The starting design is a 63-residue minibinder that lies along its target, a response regulator CheY-like domain-containing protein from Rhizobium, with two strands and a helix.

Starting binder: SPVLVPRLYVIPLQGKGFKTKEEALEYAREYAEENGETEEDKEAILEVGEDVVRRLYDMREKR

Target: MKSLNPVAGKTILIIGESGFLSNEAKRALIRRQASIAGPVVVSSAMERLSEGLEFEAVIIDIRISDQAMLWLNDWLETRRIPFVFAHHQQSQAPPGGFVLSGRSSDIDAVAAALFGPDASYYH

The binder's first strand pairs with a target loop at Ser91 and Ala93, and its second with a target strand at Phe85 and His87. Its second helix covers the target surface around Ile62, Met69 and Leu70. All structures and effects on binding here are computed predictions, not laboratory measurements.

Each trial alters the parent sequence, meaning the best design so far. Substituted residues always belong to the binder, and the partners they touch belong to the target.

If we introduce p.Leu4Lys/p.Val48Ala, should we expect the binder to improve? Leu4 rests against target Gln90, and helical Val48 against Ile62 and His87. No, expect a large decline, with no reliable binding pose. Alanine may be too short to cover Ile62, though the new lysine could also be responsible.

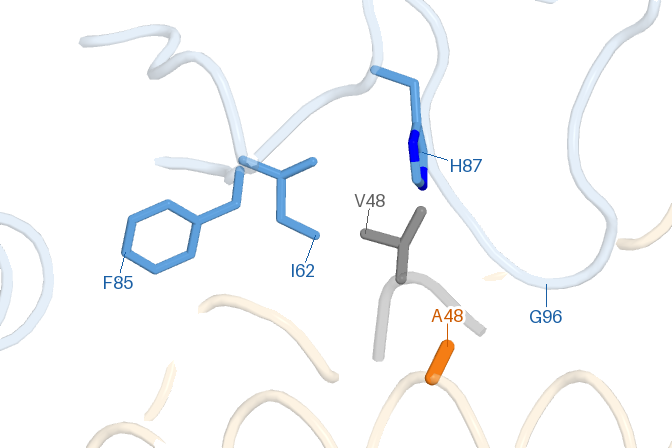
p.Val48Ala near target Ile62 and His87, with the old side chain gray, the new one orange and target residues blue. In every panel, a dashed line is a polar contact in that particular model; the text follows the consensus of the predictions, so the two can differ.

Before p.Ile11Leu/p.Arg55Asn/p.Leu56Val goes on an order sheet, is it predicted to hurt binding? Ile11 pairs with the backbone of target Phe85, and Leu56 touches Met69, Leu70 and Asn73. Arg55 forms a salt bridge with Asp66 and hydrogen bonds to the Ile62 and Ile64 backbones. Yes, predicted binding suffers greatly, and the binder cannot be placed with confidence. Asparagine lacks arginine's reach and charge, one plausible cause among the three changes.

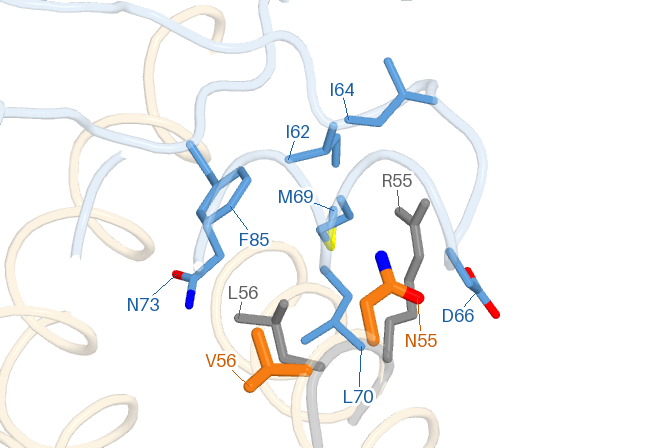
p.Arg55Asn/p.Leu56Val overlaid on the parent pose, near target Ile62, Asp66, Met69 and Leu70.

If p.Leu8Phe/p.Arg60Gln is made, would you call the modelled binder stronger or weaker? Leu8, on the second strand, nestles against target Leu21, His88 and Val110, while helical Arg60 touches Leu70 and pairs with Asp74. Weaker, in the prediction. Phe8 additionally reaches Phe20, Ile59 and Ala86 but loses a backbone hydrogen bond to Asp106, and Gln60 keeps Leu70 without the salt bridge. The lost polar interactions may outweigh the extra packing.

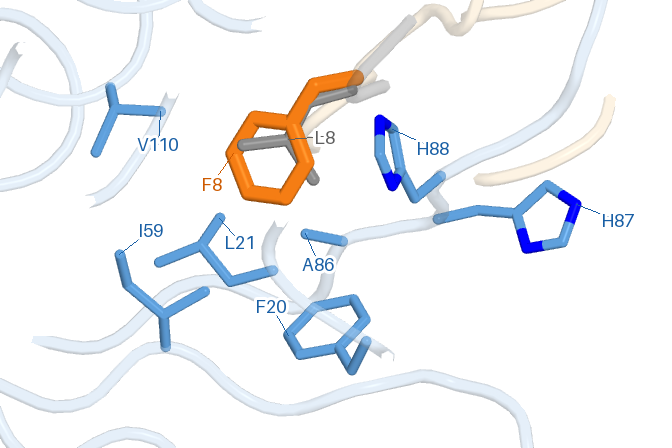
p.Leu8Phe among target Phe20, Leu21, Ile59, His88 and Val110.

Does p.Arg55Phe/p.Met59Arg sacrifice predicted binding strength? Arg55 ties the helix to target Asp66 and nearby backbone, and Met59 lies across Asp66, Gln67 and Leu70. Yes, a great deal is expected to be lost, and no dependable pose emerges. A phenyl ring cannot replace arginine's hydrogen bonds, and an arginine one turn along apparently does not compensate.

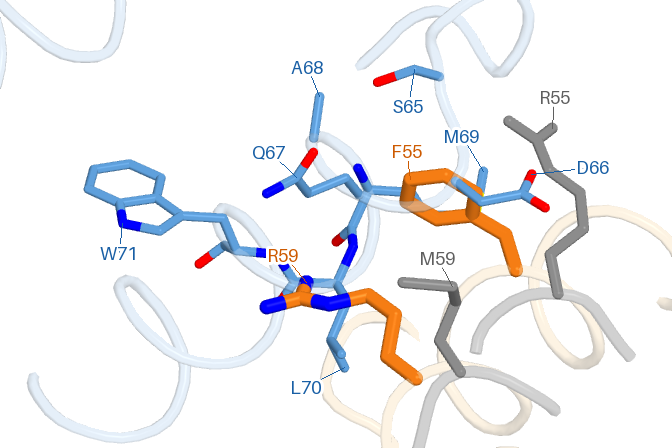
p.Arg55Phe/p.Met59Arg overlaid on the parent pose, beside target Asp66, Gln67 and Leu70.

Should p.Val3Phe/p.Glu37Tyr be avoided? Val3 touches target Ala93 and pairs with its backbone, while the loop residue Glu37 bonds to Arg103 and Ser105. No, it boosts predicted binding, and both substitutions enter the parent sequence. Phe3 keeps only the backbone bond and Tyr37 has no consistent partner, so the contacts do not explain the gain.

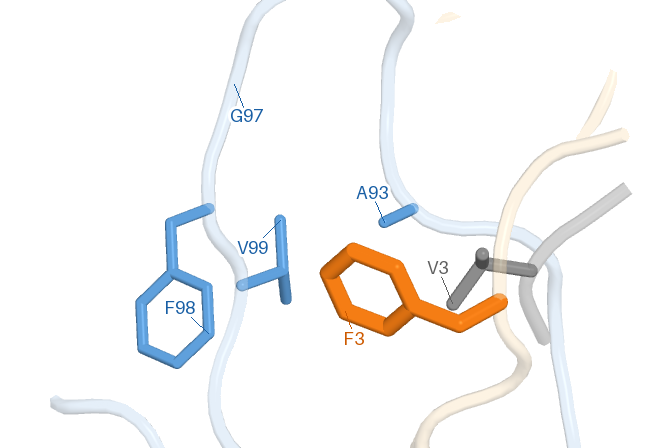
p.Val3Phe near target Ala93, Gly97, Phe98 and Val99.

Should we expect an improvement from p.Val5Leu/p.Leu13Ile? Val5 pairs with the backbone of target Ser91 and touches Val99, whereas Leu13, in a loop, only grazes Glu77. No, expect a decline. Leu5 reaches Val99 and Leu100 but loses the Ser91 bond, binder Arg7 stops packing against Asp106, and Ile13 stays peripheral. The longer side chain at position 5 may nudge the strand out of place.

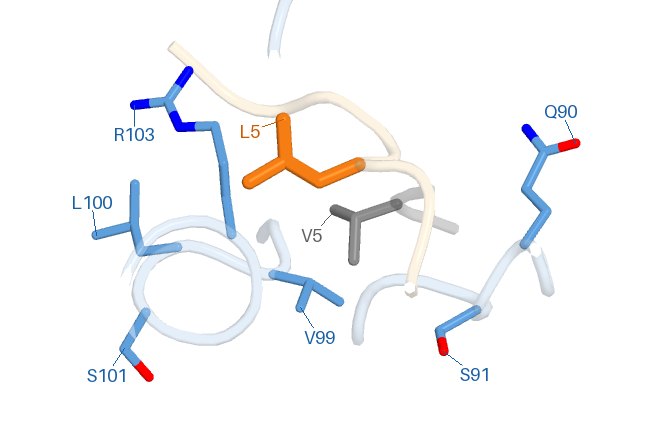
p.Val5Leu near target Ser91, Val99 and Leu100.

Before ordering p.Pro2Ile/p.Leu13Pro/p.Leu56Ile, should we expect it to hurt binding? Pro2 touches target Gln92, Leu13 brushes Glu77, and Leu56 sits against Met69, Leu70 and Asn73. Yes, predicted binding suffers badly, leaving the pose uncertain. Proline may restrict the loop, or the beta-branched isoleucine may fit the helical contact poorly.

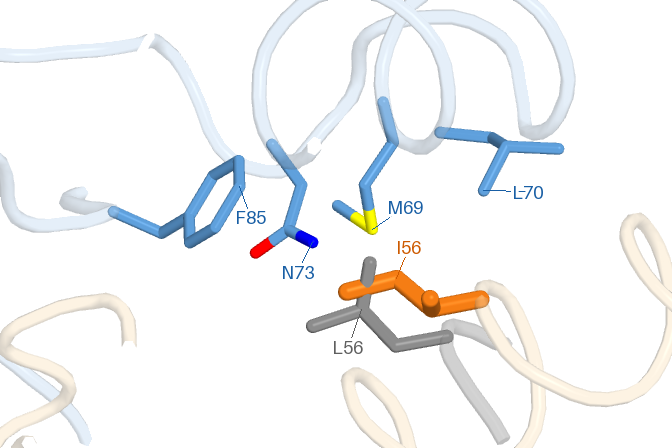
p.Leu56Ile beside target Met69, Leu70, Asn73 and Phe85.

Would p.Gly17Asn/p.Met59Ala give a stronger or weaker predicted binder? The loop residue Gly17 has no regular partner, and Met59 spans target Asp66, Gln67 and Leu70. Stronger, by the prediction, and both join the parent sequence. Asn17 skims Glu77 and Ala59 retains Leu70, while binder Pro6 gains contact with Arg103 and binder Val52 with Ile62. Small, helix-friendly alanine may let the helix settle, but neither substitution is tested alone.

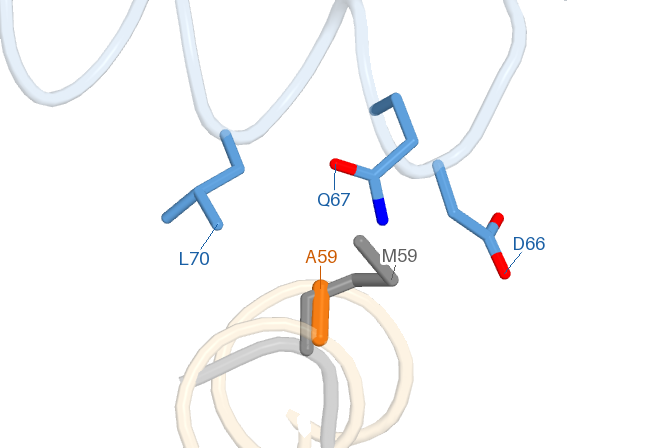
p.Met59Ala beside target Asp66, Gln67 and Leu70.

Does p.Pro6Leu/p.Ile11Phe/p.Tyr37Glu sacrifice modelled binding strength? In the current parent, Pro6 touches target Gln90 and Arg103, Ile11 pairs with Phe85, and Tyr37 now rests on Gly97 and Phe98. No, predicted strength improves, and all three are carried forward. Leu6 touches Gln89, Gln90 and Val99 and bonds to the Leu100 backbone. Phe11 keeps its strand pairing, and the restored Glu37 regains the Arg103 salt bridge. The binder's first residues shift toward target Phe98 and Leu100, giving up the Ser91 bond. Unlike proline, leucine has a backbone NH to donate, which may encourage this pairing, although the other changes could contribute.

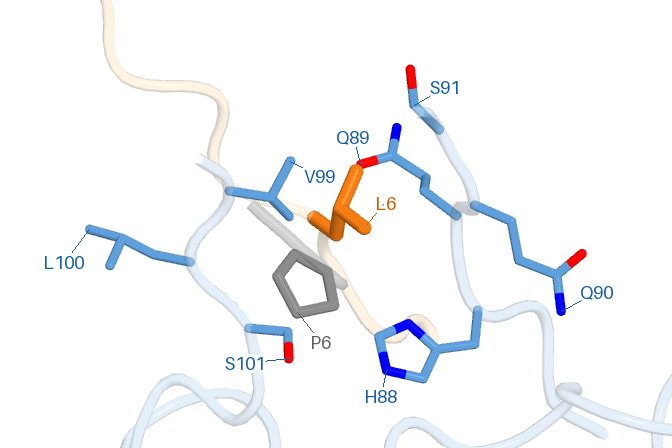
p.Pro6Leu among target Gln89, Gln90, Val99 and Leu100.

Should p.Val5Ala/p.Val10Leu be avoided? Val5 now leans on target Leu100, and Val10, on the second strand, fits against Val84, Ala109 and Val110. Yes, predicted binding drops. Leu10 adds Ala86, but Ala5 returns to Ser91 and Val99, and binder Phe3 leaves Phe98 and Leu100. The first strand seems to slip back toward its earlier arrangement.

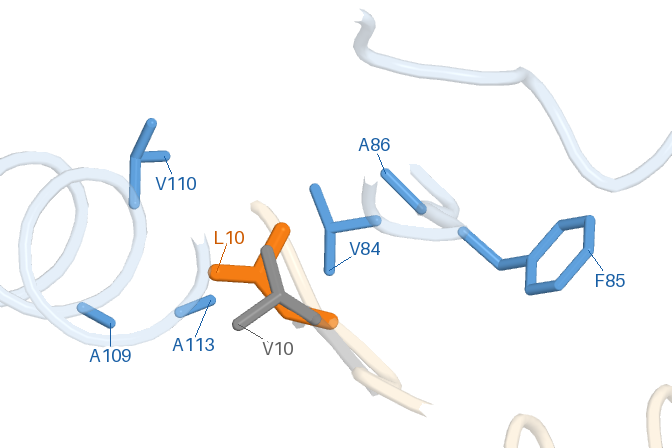
p.Val10Leu among target Val84, Ala86, Ala109 and Val110.

If we introduce p.Ser1Pro/p.Leu6Ser/p.Val10Ile, is improvement expected? Ser1 lightly brushes target Gly96 through Phe98, Leu6 engages Gln89, Gln90, Val99 and Leu100, and Val10 meets Val84, Ala109 and Val110. No, expect a decline. Ile10 keeps those partners, but Pro1 has no lasting contact, Ser6 makes only glancing ones, and backbone bonds to target Phe98 disappear. Serine also has an NH, which suggests that leucine's nonpolar bulk matters too.

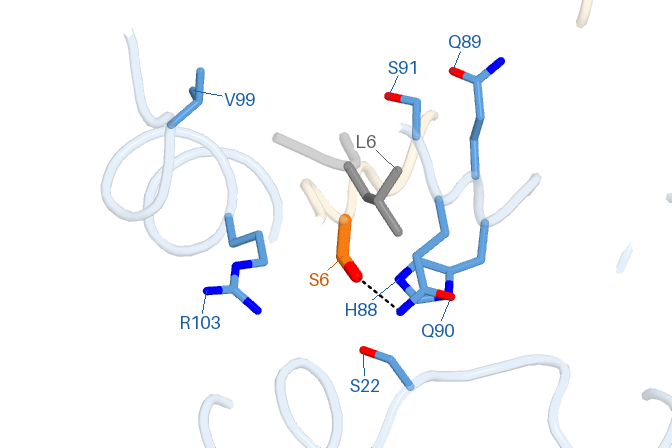
p.Leu6Ser near target His88, Gln89, Gln90 and Val99.

Before p.Phe3Ile/p.Leu13Asn is ordered, does the prediction say it hurts binding? Phe3 lies against target Phe98 and Leu100, and Leu13 hardly reaches Glu77. Yes, modelled binding suffers severely. The binder adopts another pose, in which neither new residue holds a partner. The aromatic ring may help secure the first strand, though a role for Leu13 in shaping its loop is also possible.

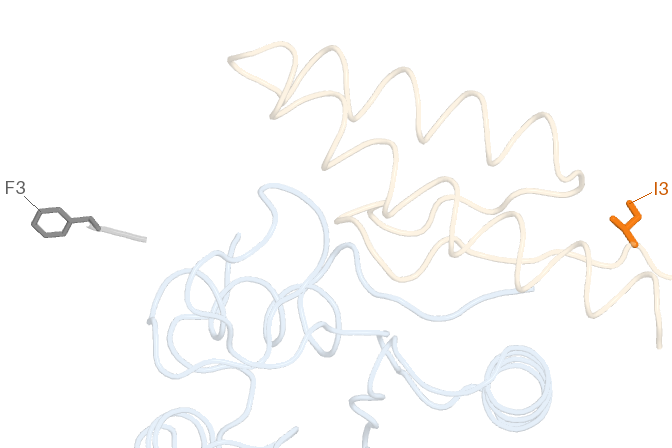
p.Phe3Ile with the parent binder overlaid on the variant's pose, and no target residue near enough to draw.

With p.Phe3Tyr/p.Glu37Lys/p.Arg55Tyr, would you expect a stronger or weaker binder? Phe3 contacts target Phe98 and Leu100, while Glu37 and Arg55 form salt bridges with Arg103 and Asp66, respectively. Far weaker, in the prediction, with no trustworthy placement. Lysine would face a like charge and tyrosine cannot form the Asp66 bridge, so both are plausible causes.

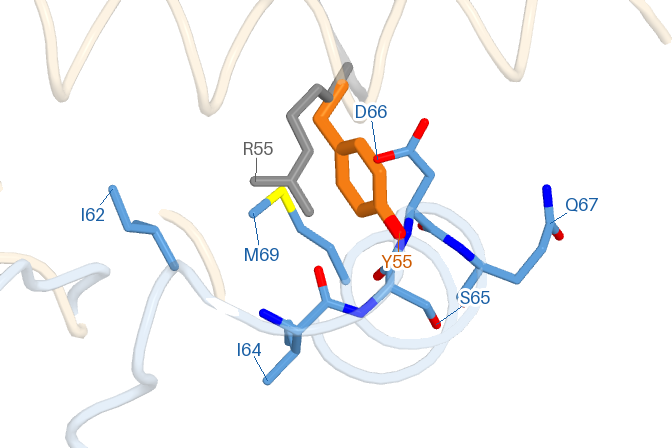
p.Arg55Tyr overlaid on the parent pose, near target Ile62, Ile64 and Asp66.

Does p.Pro2Lys/p.Leu4Val give up predicted binding strength? Pro2 touches target Pro94 and Gly97 and pairs with Phe98, while Leu4 touches Val99 and pairs with Phe98 and Leu100. Yes, computed strength falls. Lys2 only skims Gln92 and Pro94. Val4 keeps its backbone bonds but packs against Gln90 and Ala93, and binder Leu8 loses Val110. A looser fit at the tip may spread to the second strand.

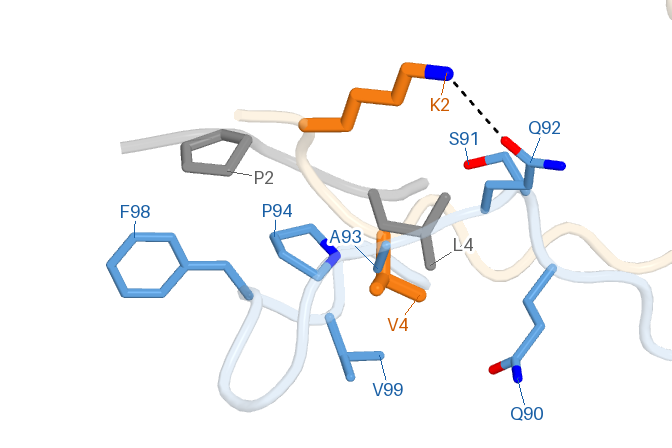
p.Pro2Lys/p.Leu4Val near target Gln90, Pro94, Phe98 and Val99.

Should p.Leu6Ile/p.Glu37Gln be avoided? Leu6 sits against target Gln89, Gln90 and Val99, and Glu37 pairs with Arg103. Yes, predicted binding drops sharply. The pose shifts, leaving Ile6 just within reach of Asn73 and Gln37 without a stable partner, while binder Pro2 and Phe3 lose Phe98. Altered branching, lost charge or both may explain why such similar residues fare so differently.

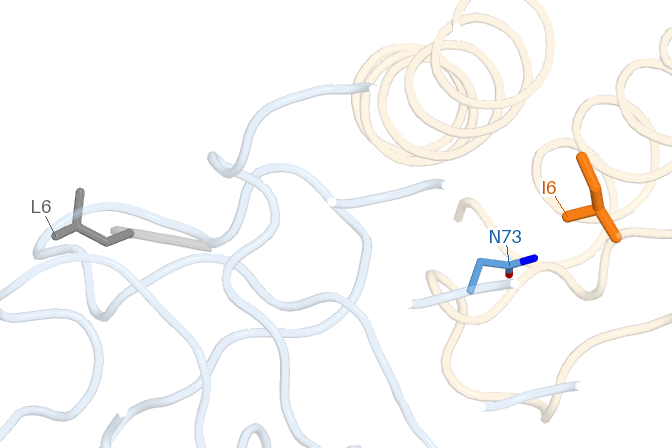
p.Leu6Ile near target Asn73, with the parent binder overlaid on the variant's pose.

Should we expect p.Glu37Arg/p.Val48Ser/p.Arg60Tyr to improve the binder? Glu37 pairs with target Arg103, Val48 covers Ile62, and Arg60 now touches only Leu70. No, expect a steep decline and no well-defined pose. Arginine could repel Arg103, and serine would put a small polar group against nonpolar Ile62, but the effects cannot be separated.

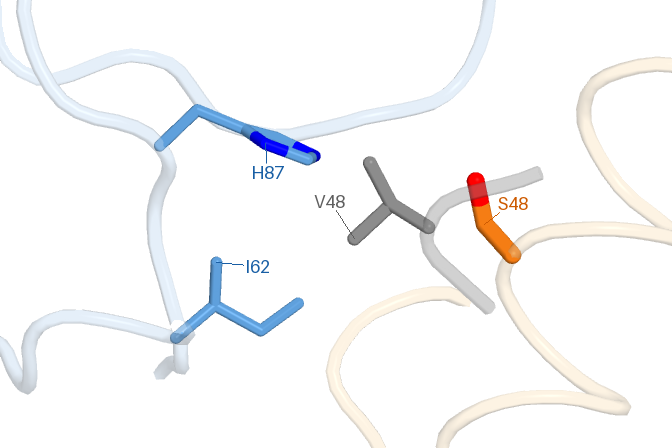
p.Val48Ser beside target Ile62 and His87.

Before p.Pro2Leu/p.Val10Ser/p.Val52Trp goes on an order sheet, is it expected to hurt binding? Pro2 lies by target Pro94, Gly97 and Phe98, Val10 against Val84, Ala109 and Val110, and helical Val52 against Met69 and Phe85. Yes, predicted binding suffers heavily, and no convincing complex forms. Serine probably underfills one hydrophobic site, while tryptophan may crowd the other.

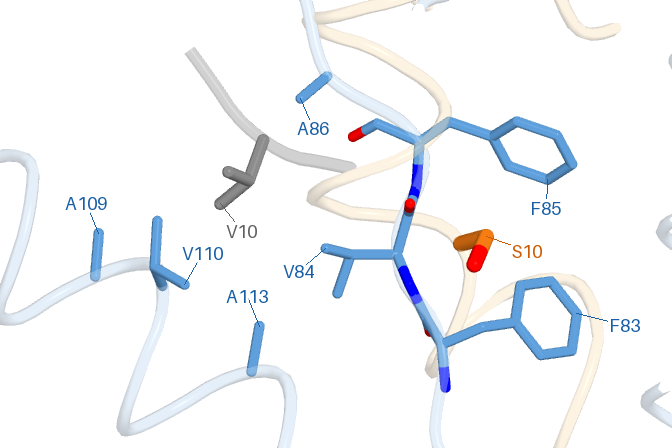
p.Val10Ser overlaid on the parent pose, among target Val84, Ala109 and Val110.

If p.Phe3Tyr/p.Arg55Leu is made, is the modelled binder stronger or weaker? Phe3 rests on target Phe98 and Leu100, and Arg55 links Ile62, Ile64 and Asp66 while touching Met69. Much weaker, by the prediction, with its position unresolved. Leucine can mimic arginine's nonpolar stem but none of its polar bonds, a likely cost, though the added hydroxyl at position 3 may also matter.

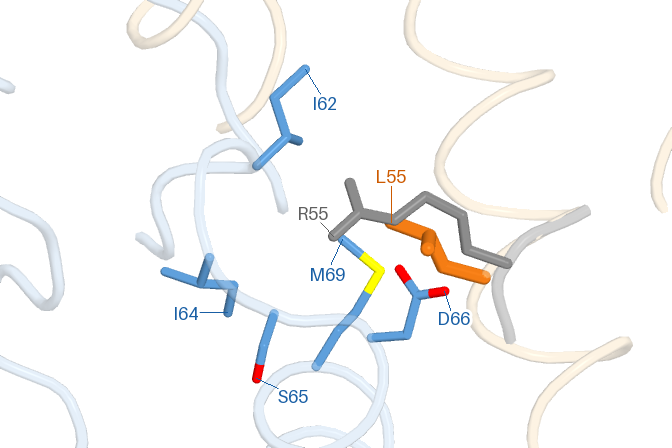
p.Arg55Leu overlaid on the parent pose, near target Ile62, Ile64, Asp66 and Met69.

The best design overall carries p.Val3Phe/p.Pro6Leu/p.Ile11Phe/p.Gly17Asn/p.Met59Ala. It is predicted to be far better than the start, and its interface is modelled with confidence.

Final binder: SPFLVLRLYVFPLQGKNFKTKEEALEYAREYAEENGETEEDKEAILEVGEDVVRRLYDAREKR

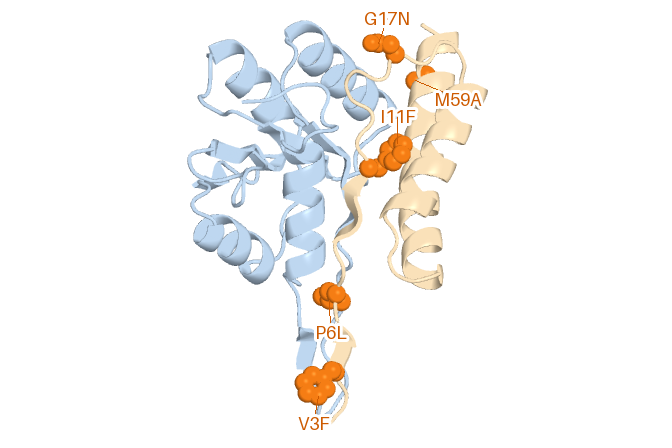
The whole final complex, with the target pale blue, the binder pale orange and side chains that differ from the start as orange spheres.

The predictions favor a binder that pairs its backbone with two stretches of this target: positions 2, 4 and 6 with Phe98 and Leu100, and positions 7, 9 and 11 with Gln89, His87 and Phe85. The favored side chains there are proline at 2, phenylalanine at 3, leucine at 4 and 6, and valine at 5. Binder Leu8 and Val10 supply moderately sized hydrophobic groups to the patch around target Val110. On the helix, binder Val48, Val52 and Leu56 cover target Ile62, Met69, Leu70 and Phe85, while alanine suffices at 59.

Among charged positions, the predictions most consistently favor Arg55, which reaches both target Asp66 and the neighboring backbone. Binder Arg7, Glu37 and Arg63 complement target Asp106, Arg103 and Asp74, although one improved design does without Glu37. Because every trial combines substitutions, these preferences remain inferences. On that footing, the predictions argue against replacing Arg55, placing a positive charge at 37, shrinking Val48, putting polar residues at 6, 10 or 48, introducing beta-branching at 6 or 56, and adding aromatic bulk at 8 or 52.